Designing a minibinder for a Devosia glyoxalase family protein

The target is a glyoxalase/bleomycin resistance/dioxygenase family protein from Devosia.

Target sequence: MEETNPARFGIILKTENFAECVKFYRDVLSLGVWYQKPDLLCFHFGAESYLMVERGGVGSSQRKGSEANPVVLRFDVPDVDRAAERIAGLGVDVEVLRFEWGMIAIFSDPDGNPCEFKNADDPYFELP

Starting minibinder: SKYGVKVNPGTILLILRVKDPSGEVIDMEPVLFPKSEPYTEENAEGFKVMAKELAAVDKGDESPLEDDYTVEIEIVDEAEQ

In silico complex, binder last:
Amino acid sequence: MEETNPARFGIILKTENFAECVKFYRDVLSLGVWYQKPDLLCFHFGAESYLMVERGGVGSSQRKGSEANPVVLRFDVPDVDRAAERIAGLGVDVEVLRFEWGMIAIFSDPDGNPCEFKNADDPYFELP
Amino acid sequence: SKYGVKVNPGTILLILRVKDPSGEVIDMEPVLFPKSEPYTEENAEGFKVMAKELAAVDKGDESPLEDDYTVEIEIVDEAEQ
């Protein structure tokens, strides 16, 4: 049986709000920079993945719904309240939602793309 | 590294020295560039534009490319030092 077997997983975020998004992911979310070229910065996104912010696309500072952008960038973190508090202290409009199964914190990047923190201690990710 | 980054023999550093319109020096992170890729005038200009844009965001400047921002690039190969 032949599998695709990718060496890396990545997301390319194309935005007209290039500098703002770069500063957001680098300084607010503290993602490490893997490399950069004149029209992009490639950030580490977890252990074996990347988020590449690339110049281009149609920019918007308004929050995007699922009709405009059905993809959510999710960061599984050990402490959602602490992570939400940190970025709120840096000026991000963040909403914490609590459920019996866990919690998320929702926010947007400067291009209006949906982002969220999620509790990392999710038993579904421990299933065999 | 003297500039606070990890480098290997196949990598050079681009040191971006930015001054805003008032002449204030802005501290920018070095750019890692692979020696295996050609470093062209187009690359240099693109990195200067990027550096101006990134420096200007913190200052709230909406027109960094039309203002008197200046950028100089120094190429450093720490593997040869």
């Amino acid at each position: 049986m032949e599998e695709t077997n990718p060496a890396r997983f990545g997301i390319i975020l194309k935005t007209e709000n290039f500098a703002e998004c770069v500063k957001f992911y680098r300084d607010v979310l503290s993602l490490g920079v893997w490399y950069q070229k004149p029209d992009l910065l490639c950030f580490h996104f977890g252990a074996e993945s990347y988020l590449m912010v690339e110049r281009g696309g149609v920019g918007s500072s308004q929050r995007k719904g699922s009709e405009a952008n059905p993809v959510v960038l999710r960061f599984d973190v050990p402490d959602v309240d602490r992570a939400a508090e940190r970025i709120a202290g840096l000026g991000v409009d963040v909403e914490v939602l609590r459920f019996e199964w866990g919690m998320i914190a929702i926010f947007s990047d400067p291009d209006g793309n949906p982002c969220e923190f999620k509790n990392a201690d999710d038993p579904y990710f421990e299933l065999p | 590294s003297k500039y606070g980054v990890k480098v290997n023999p196949g990598t050079i550093l681009l040191i971006l020295r930015v001054k805003d319109p008032s002449g204030e020096v802005i501290d920018m992170e070095p750019v890692l560039f692979p020696k295996s890729e050609p470093y062209t005038e187009e690359n240099a200009e693109g990195f200067k534009v990027m550096a101006k844009e990134l420096a200007a965001v913190d200052k709230g400047d909406e027109s960094p490319l039309e203002d008197d921002y200046t950028v100089e690039i120094e190429i450093v190969d720490e593997a040869e030092q």

All structures and binding effects described here come from prediction, not measurement.

The first step makes V31L and E53Y in the starting design, our initial template. The binder's strand residue Val31 rests against target Gln36, and its helical Glu53 forms a salt bridge with target Arg55. Is the predicted binder better, worse or equivalent? Far worse, with no reliable binding arrangement. Tyrosine cannot replace the charge pairing, a plausible cause, though Leu31 may contribute.

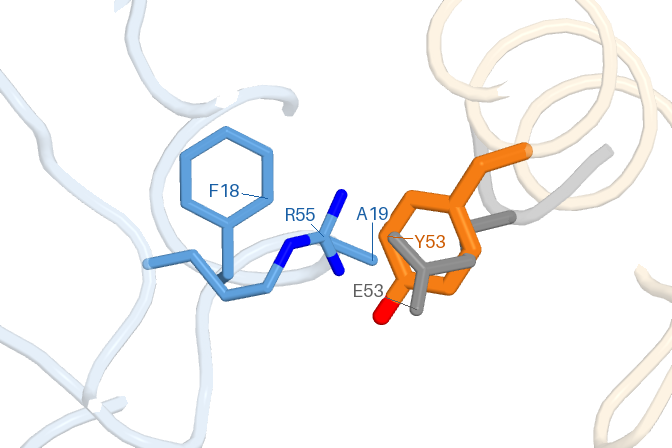
E53Y near target Phe18, Ala19 and Arg55, with the old side chain gray, the new one orange and target residues blue. These views use one predicted model apiece and draw its polar contacts as dashes; the discussion ignores those that don't recur across predictions.

In the binder's helix, Gly46 grazes target Pro38, and Val57 lies against target Ala19 and Lys23. Is predicted binding worse or better with G46P and V57Q? Much worse, and the binder's placement becomes uncertain. Proline probably disrupts the helix, while glutamine replaces a nonpolar contact with a polar group.

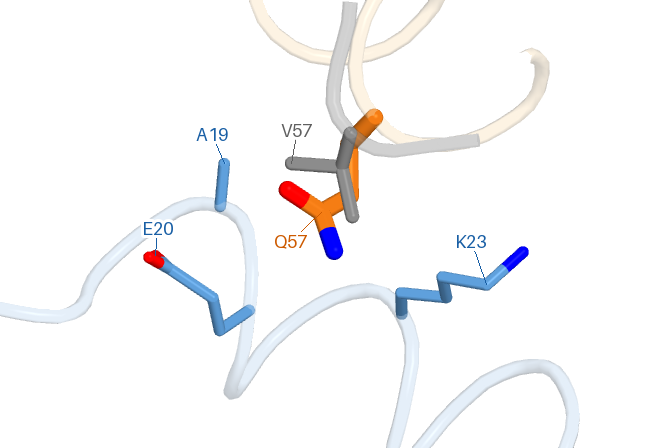
V57Q beside target Ala19, Glu20 and Lys23.

On the same helix, Asn43 brushes target Pro38, while Met50 contacts target Phe18, Pro38 and Leu41. If we introduce N43D and M50L, should we expect improvement? Yes, and this design becomes the template. Asp43 settles against Pro38, and Leu50 keeps only Phe18. Elsewhere, binder Asn8, Glu29 and Leu32 gain contacts with target Trp34, Arg26 and Val33, respectively. The binder may sit better overall, but neither edit can be credited alone.

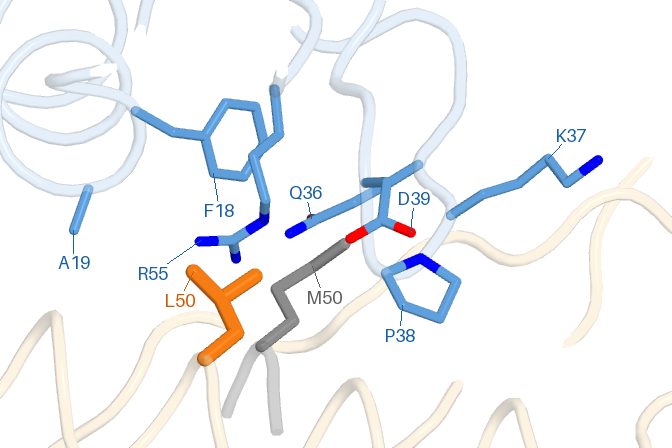
M50L among target residues including Phe18, Ala19 and Pro38.

The binder's strand residue Phe33 lightly touches target Gln36 and Lys37, and its helical Phe47 covers both, plus Pro38. True or false: F33V with F47D would boost predicted affinity. False; it falls sharply. Val33 makes no lasting contact, Asp47 only skims Gln36 and Pro38, and the contacts just gained by Asn8 and Leu32 vanish. A small charged group is probably a poor substitute for a broad nonpolar ring.

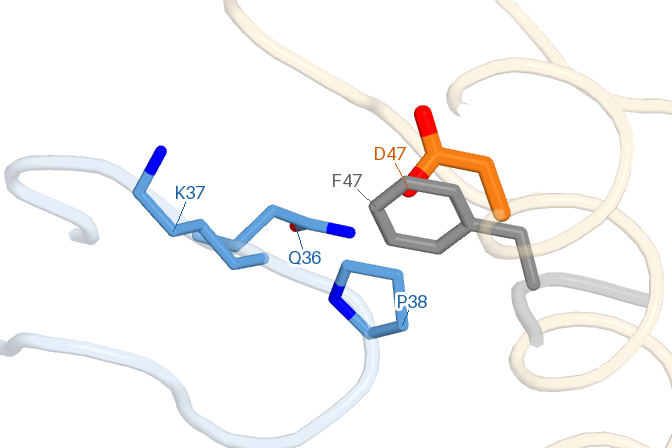
F47D facing target Gln36, Lys37 and Pro38.

The next step combines E29R and E53Y. The binder's strand residue Glu29 lies against target Arg26, near the like-charged Asp27, and Glu53 still pairs with target Arg55. Better, worse or equivalent in the prediction? Far worse, with no dependable docking. Both edits remove an acid beside a target arginine, and Arg29 could add repulsion.

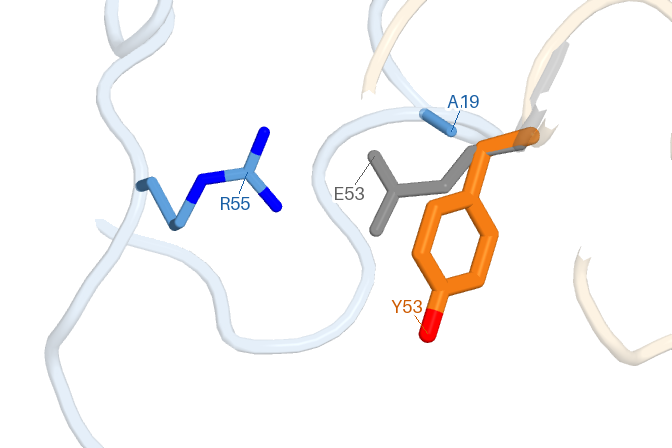
E53Y beside target Ala19 and Arg55.

Binder Leu32 touches target Val33 and shares a backbone hydrogen bond with target Gln36. How does modelled binding respond to L32R together with E53Y, at the Arg55 salt bridge? It is much worse, without a convincing complex. Arginine may suit the nonpolar Val33 poorly. Still, three failures now share E53Y, making it the stronger suspect, although it is never tested alone.

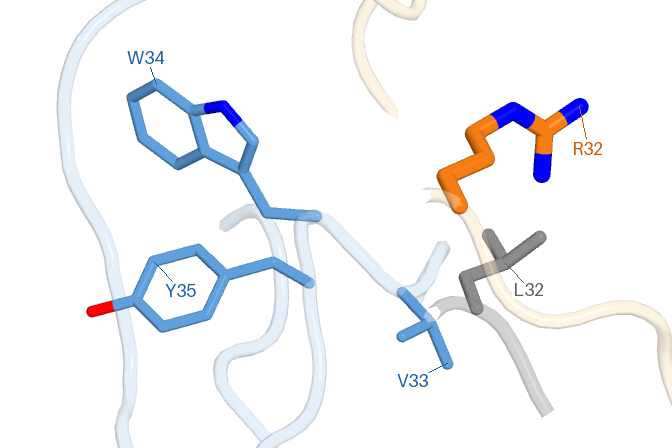
L32R near target Val33, Trp34 and Tyr35.

In the template's helix, Asp43 contacts target Pro38, and Val57 contacts target Ala19, Glu20 and Lys23. Should we expect D43Y and V57Y to help? No, expect a decline. The tyrosines keep those partners and the helix gains others, but binder Asn8, Glu29 and Leu32 lose contacts. Extra bulk may shift the binder at the expense of its strand side.

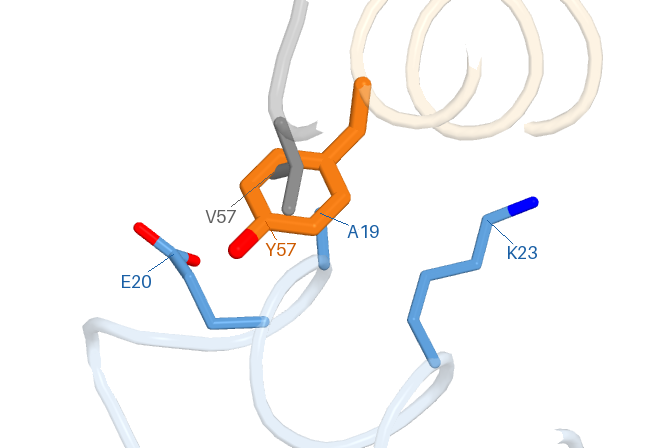
V57Y against target Ala19, Glu20 and Lys23.

Binder Val31 rests on target Gln36, and the helical Leu54 spans target Ala19, Val22 and Lys23. True or false: V31K with L54I would raise computed affinity. False; it stays about level, and the template stands. Lys31 keeps Gln36 but approaches the positive Arg26, while Ile54 retains only Lys23. New contacts, from binder Phe33 to target Lys37 and binder Leu50 to target Ala19, may compensate.

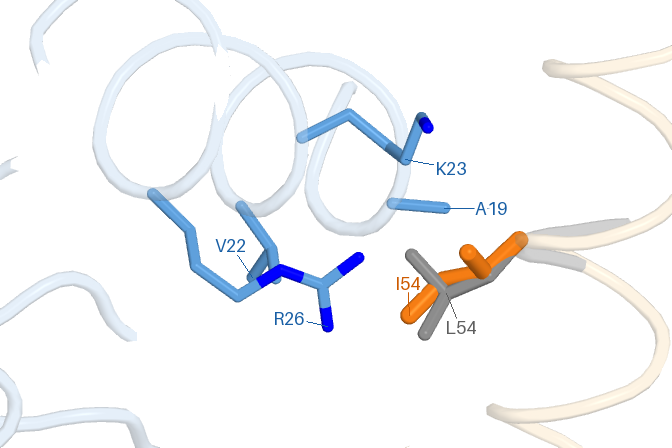
L54I near target Ala19, Val22, Lys23 and Arg26.

The binder's loop residue Glu37 forms a salt bridge with target Lys37, and its helical Asp58 forms one with target Lys23. Do E37Y and D58Q give a better, worse or equivalent predicted binder? A far worse one, with no well-defined position on the target. Neutralizing two partners of the target's lysines at once is a likely reason.

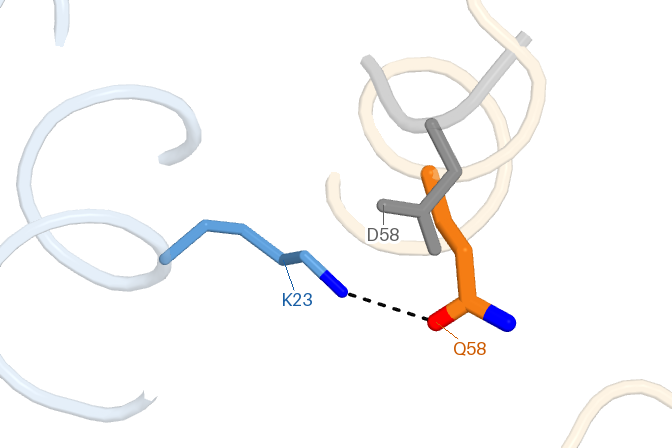
D58Q beside target Lys23.

Binder Phe33 only skims target Gln36 and Lys37, as Gly46 does target Pro38. Is predicted binding worse or better with F33M and G46M? Much worse, and no trustworthy arrangement emerges. Such light contacts do not explain the loss, though either position could matter to the binder's own shape.

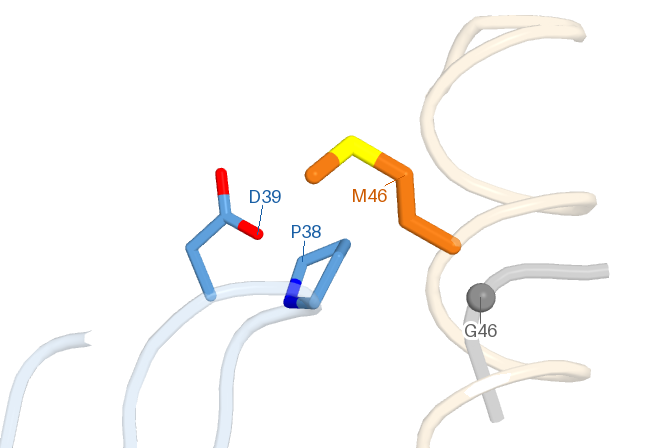
G46M near target Pro38 and Asp39.

If those same lightly touching binder residues instead receive F33S and G46F, should we expect improvement? No, a decline is predicted. Ser33 grazes target Gln36 and Phe46 reaches target Pro38, but binder Phe47 loses Gln36. New salt bridges from binder Glu29 to target Lys23 and Arg26 apparently cannot make up the difference. A large residue evidently can fit at position 46, though no benefit shows.

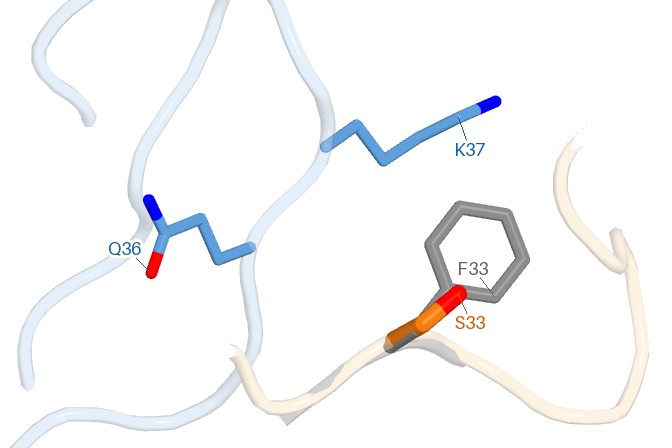
F33S near target Gln36 and Lys37.

The binder's loop residue Asn8 hydrogen-bonds to the backbone of target Trp34, while Gly46 remains at the edge of target Pro38. True or false: N8I with G46Y would strengthen predicted binding. False; it weakens greatly, leaving the binder's placement unresolved. Isoleucine's side chain cannot make that bond, but every step replacing Gly46 has fared poorly, so the tyrosine may be responsible.

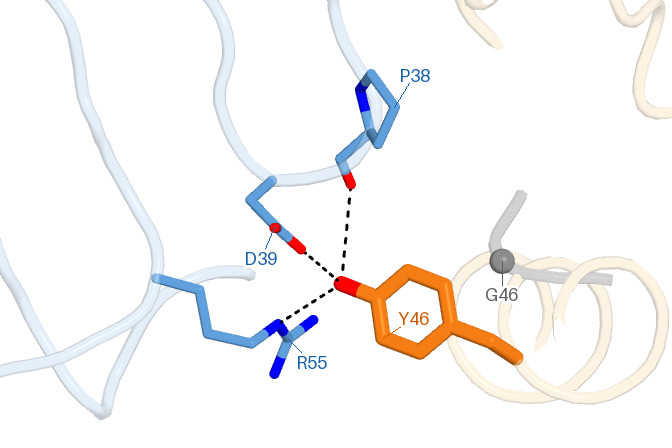
G46Y near target Pro38, Asp39 and Arg55.

Binder Ser22 sits in a loop without a persistent target contact, and Leu32 touches target Val33 while bonding to the Gln36 backbone. With S22K and L32F, is the predicted binder better, worse or equivalent? Better, and both edits enter the template. Phe32 keeps both interactions, and Lys22 stays off the interface. Binder Glu29 now forms salt bridges with target Lys23 and Arg26, and Phe33 meets target Lys37, although Asp43 leaves Pro38. The ring may seat the strand better, but its effect is not isolated.

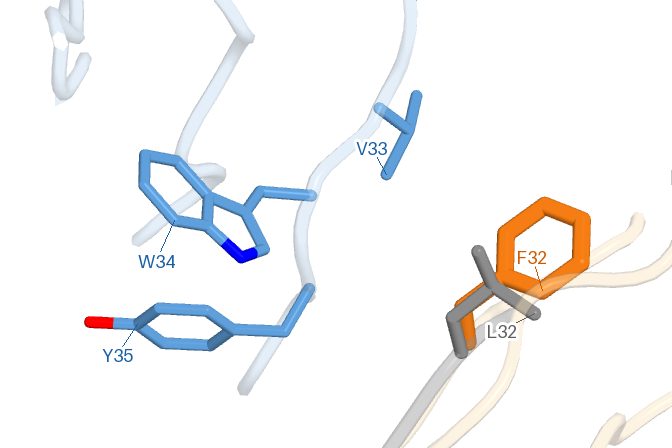
L32F beside target Val33, Trp34 and Tyr35.

The binder's strand residue Pro34 lies against target Tyr35 and Lys37, and Phe47 covers target Gln36, Lys37 and Pro38. Does modelled binding get worse or better with P34Y and F47Y? Worse. Tyr34 hydrogen-bonds to the target's Trp34 backbone but loses Lys37, and Tyr47 loses Gln36. Binder Phe32 also loses its backbone-to-backbone bond with Gln36, suggesting disturbed strand pairing.

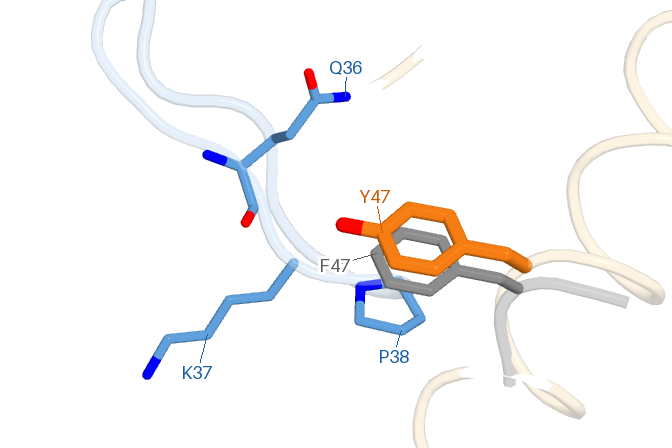
F47Y against target Gln36, Lys37 and Pro38.

Thr11, on the binder's first strand, brushes target Trp34 and Tyr35, while Phe32 contacts target Val33 and the Gln36 backbone. Would we expect T11Y and F32Y to improve the binder? No, expect a decline. Tyr11 presses on both aromatic residues and bonds to the Trp34 backbone, but binder Asn8 loses its bond there and Tyr32 leaves Val33. The larger residue at 11 may displace its neighbors.

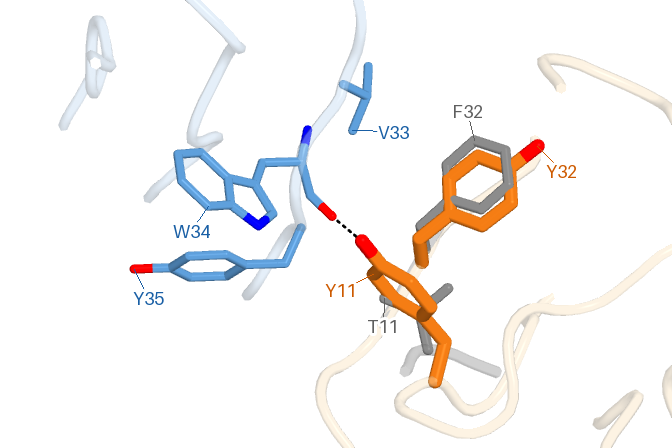
F32Y and T11Y near target Val33, Trp34 and Tyr35.

The following step pairs F32Y, at that same Val33 and Gln36 contact, with L50V, where the binder's leucine touches target Phe18. True or false: predicted affinity goes up. False; it is essentially unchanged, so the template stays. Tyr32 keeps both interactions, and Val50 touches Phe18 and Pro38. Tyrosine seems tolerable at 32, which points toward T11Y in the previous decline.

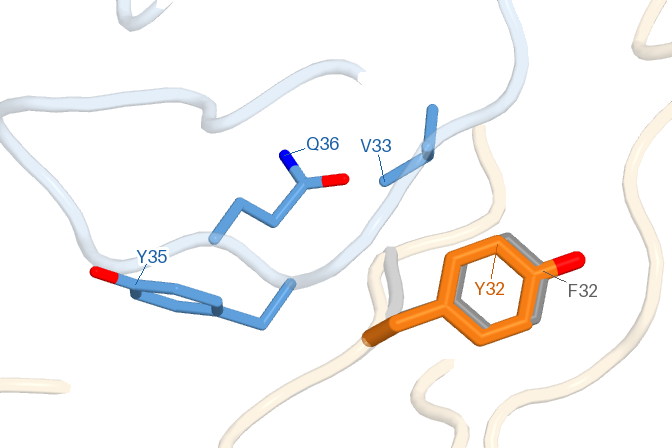
F32Y beside target Val33, Tyr35 and Gln36.

Binder Asn8 now hydrogen-bonds to the backbone of target Val33 and Trp34, whereas the loop residue Pro64 has no regular target contact. Do N8P and P64I make a better, worse or equivalent predicted binder? A better one, which becomes the template. Pro8 gives up the bonds and merely grazes those residues, Ile64 stays off the interface, and binder Asp58 gains packing against target Lys23. The contacts hardly explain the gain; altered loop shape or stiffness might.

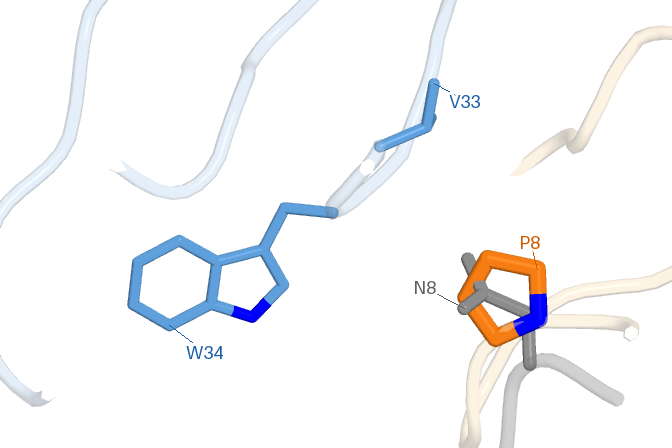
N8P near target Val33 and Trp34.

Binder Phe32 holds its Val33 and Gln36 contacts on the target, and Glu37 pairs with target Lys37. Is predicted binding worse or better with F32W and E37A? Neither, so the template is kept. Trp32 retains both interactions and also reaches target Arg26, while Ala37 loses touch with the target. Either the added packing offsets the salt bridge, or that bridge matters little, which would implicate D58Q in the earlier failure.

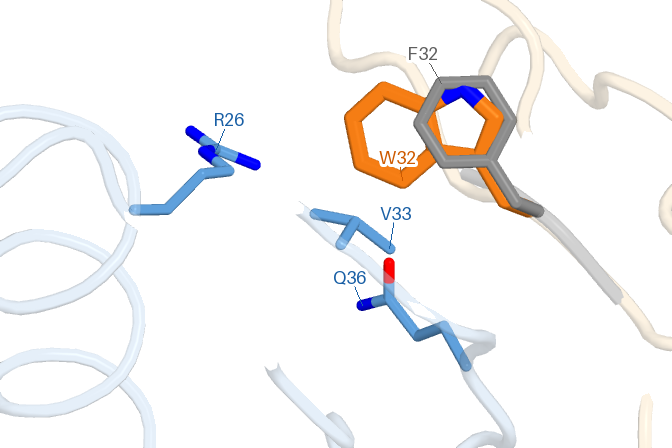
F32W among target Arg26, Val33 and Gln36.

The best design carries N8P, S22K, L32F, N43D, M50L and P64I. It is predicted to bind far better than the start, with a confidently modelled interface.

Final sequence: SKYGVKVPPGTILLILRVKDPKGEVIDMEPVFFPKSEPYTEEDAEGFKVLAKELAAVDKGDESILEDDYTVEIEIVDEAEQ

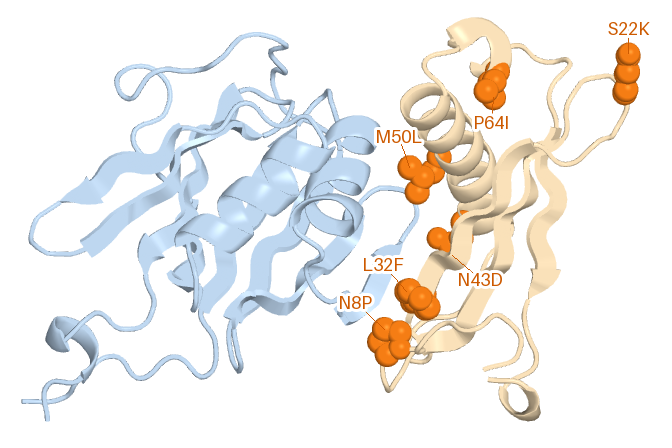
The final complex, with the target pale blue, the binder pale orange and side chains that differ from the start as orange spheres.

The predictions favor a binder that meets this target with both a strand and a helix. On the strand, they favor an aromatic residue at 32, against target Val33 and backbone-paired with Gln36, flanked by Val31 on Gln36 and Pro34 on Tyr35 and Lys37. The helix supplies nonpolar side chains: Phe47 over target Gln36 to Pro38, a compact residue at 50 on Phe18, and Leu54 and Val57 around Ala19. Binder acids meet the target's positive charges, with Glu53 at Arg55, Asp58 at Lys23, and Glu29 at Lys23 and Arg26; Glu37 appears more negotiable.

Because all edits come in pairs, the cautions are inferences. The predictions discourage tyrosine at 53, positive charge at 29 or 32, added bulk at 11 or 57, and replacing Phe33, Gly46 or Phe47. An added contact seems worth little when it unsettles the strand side of the interface.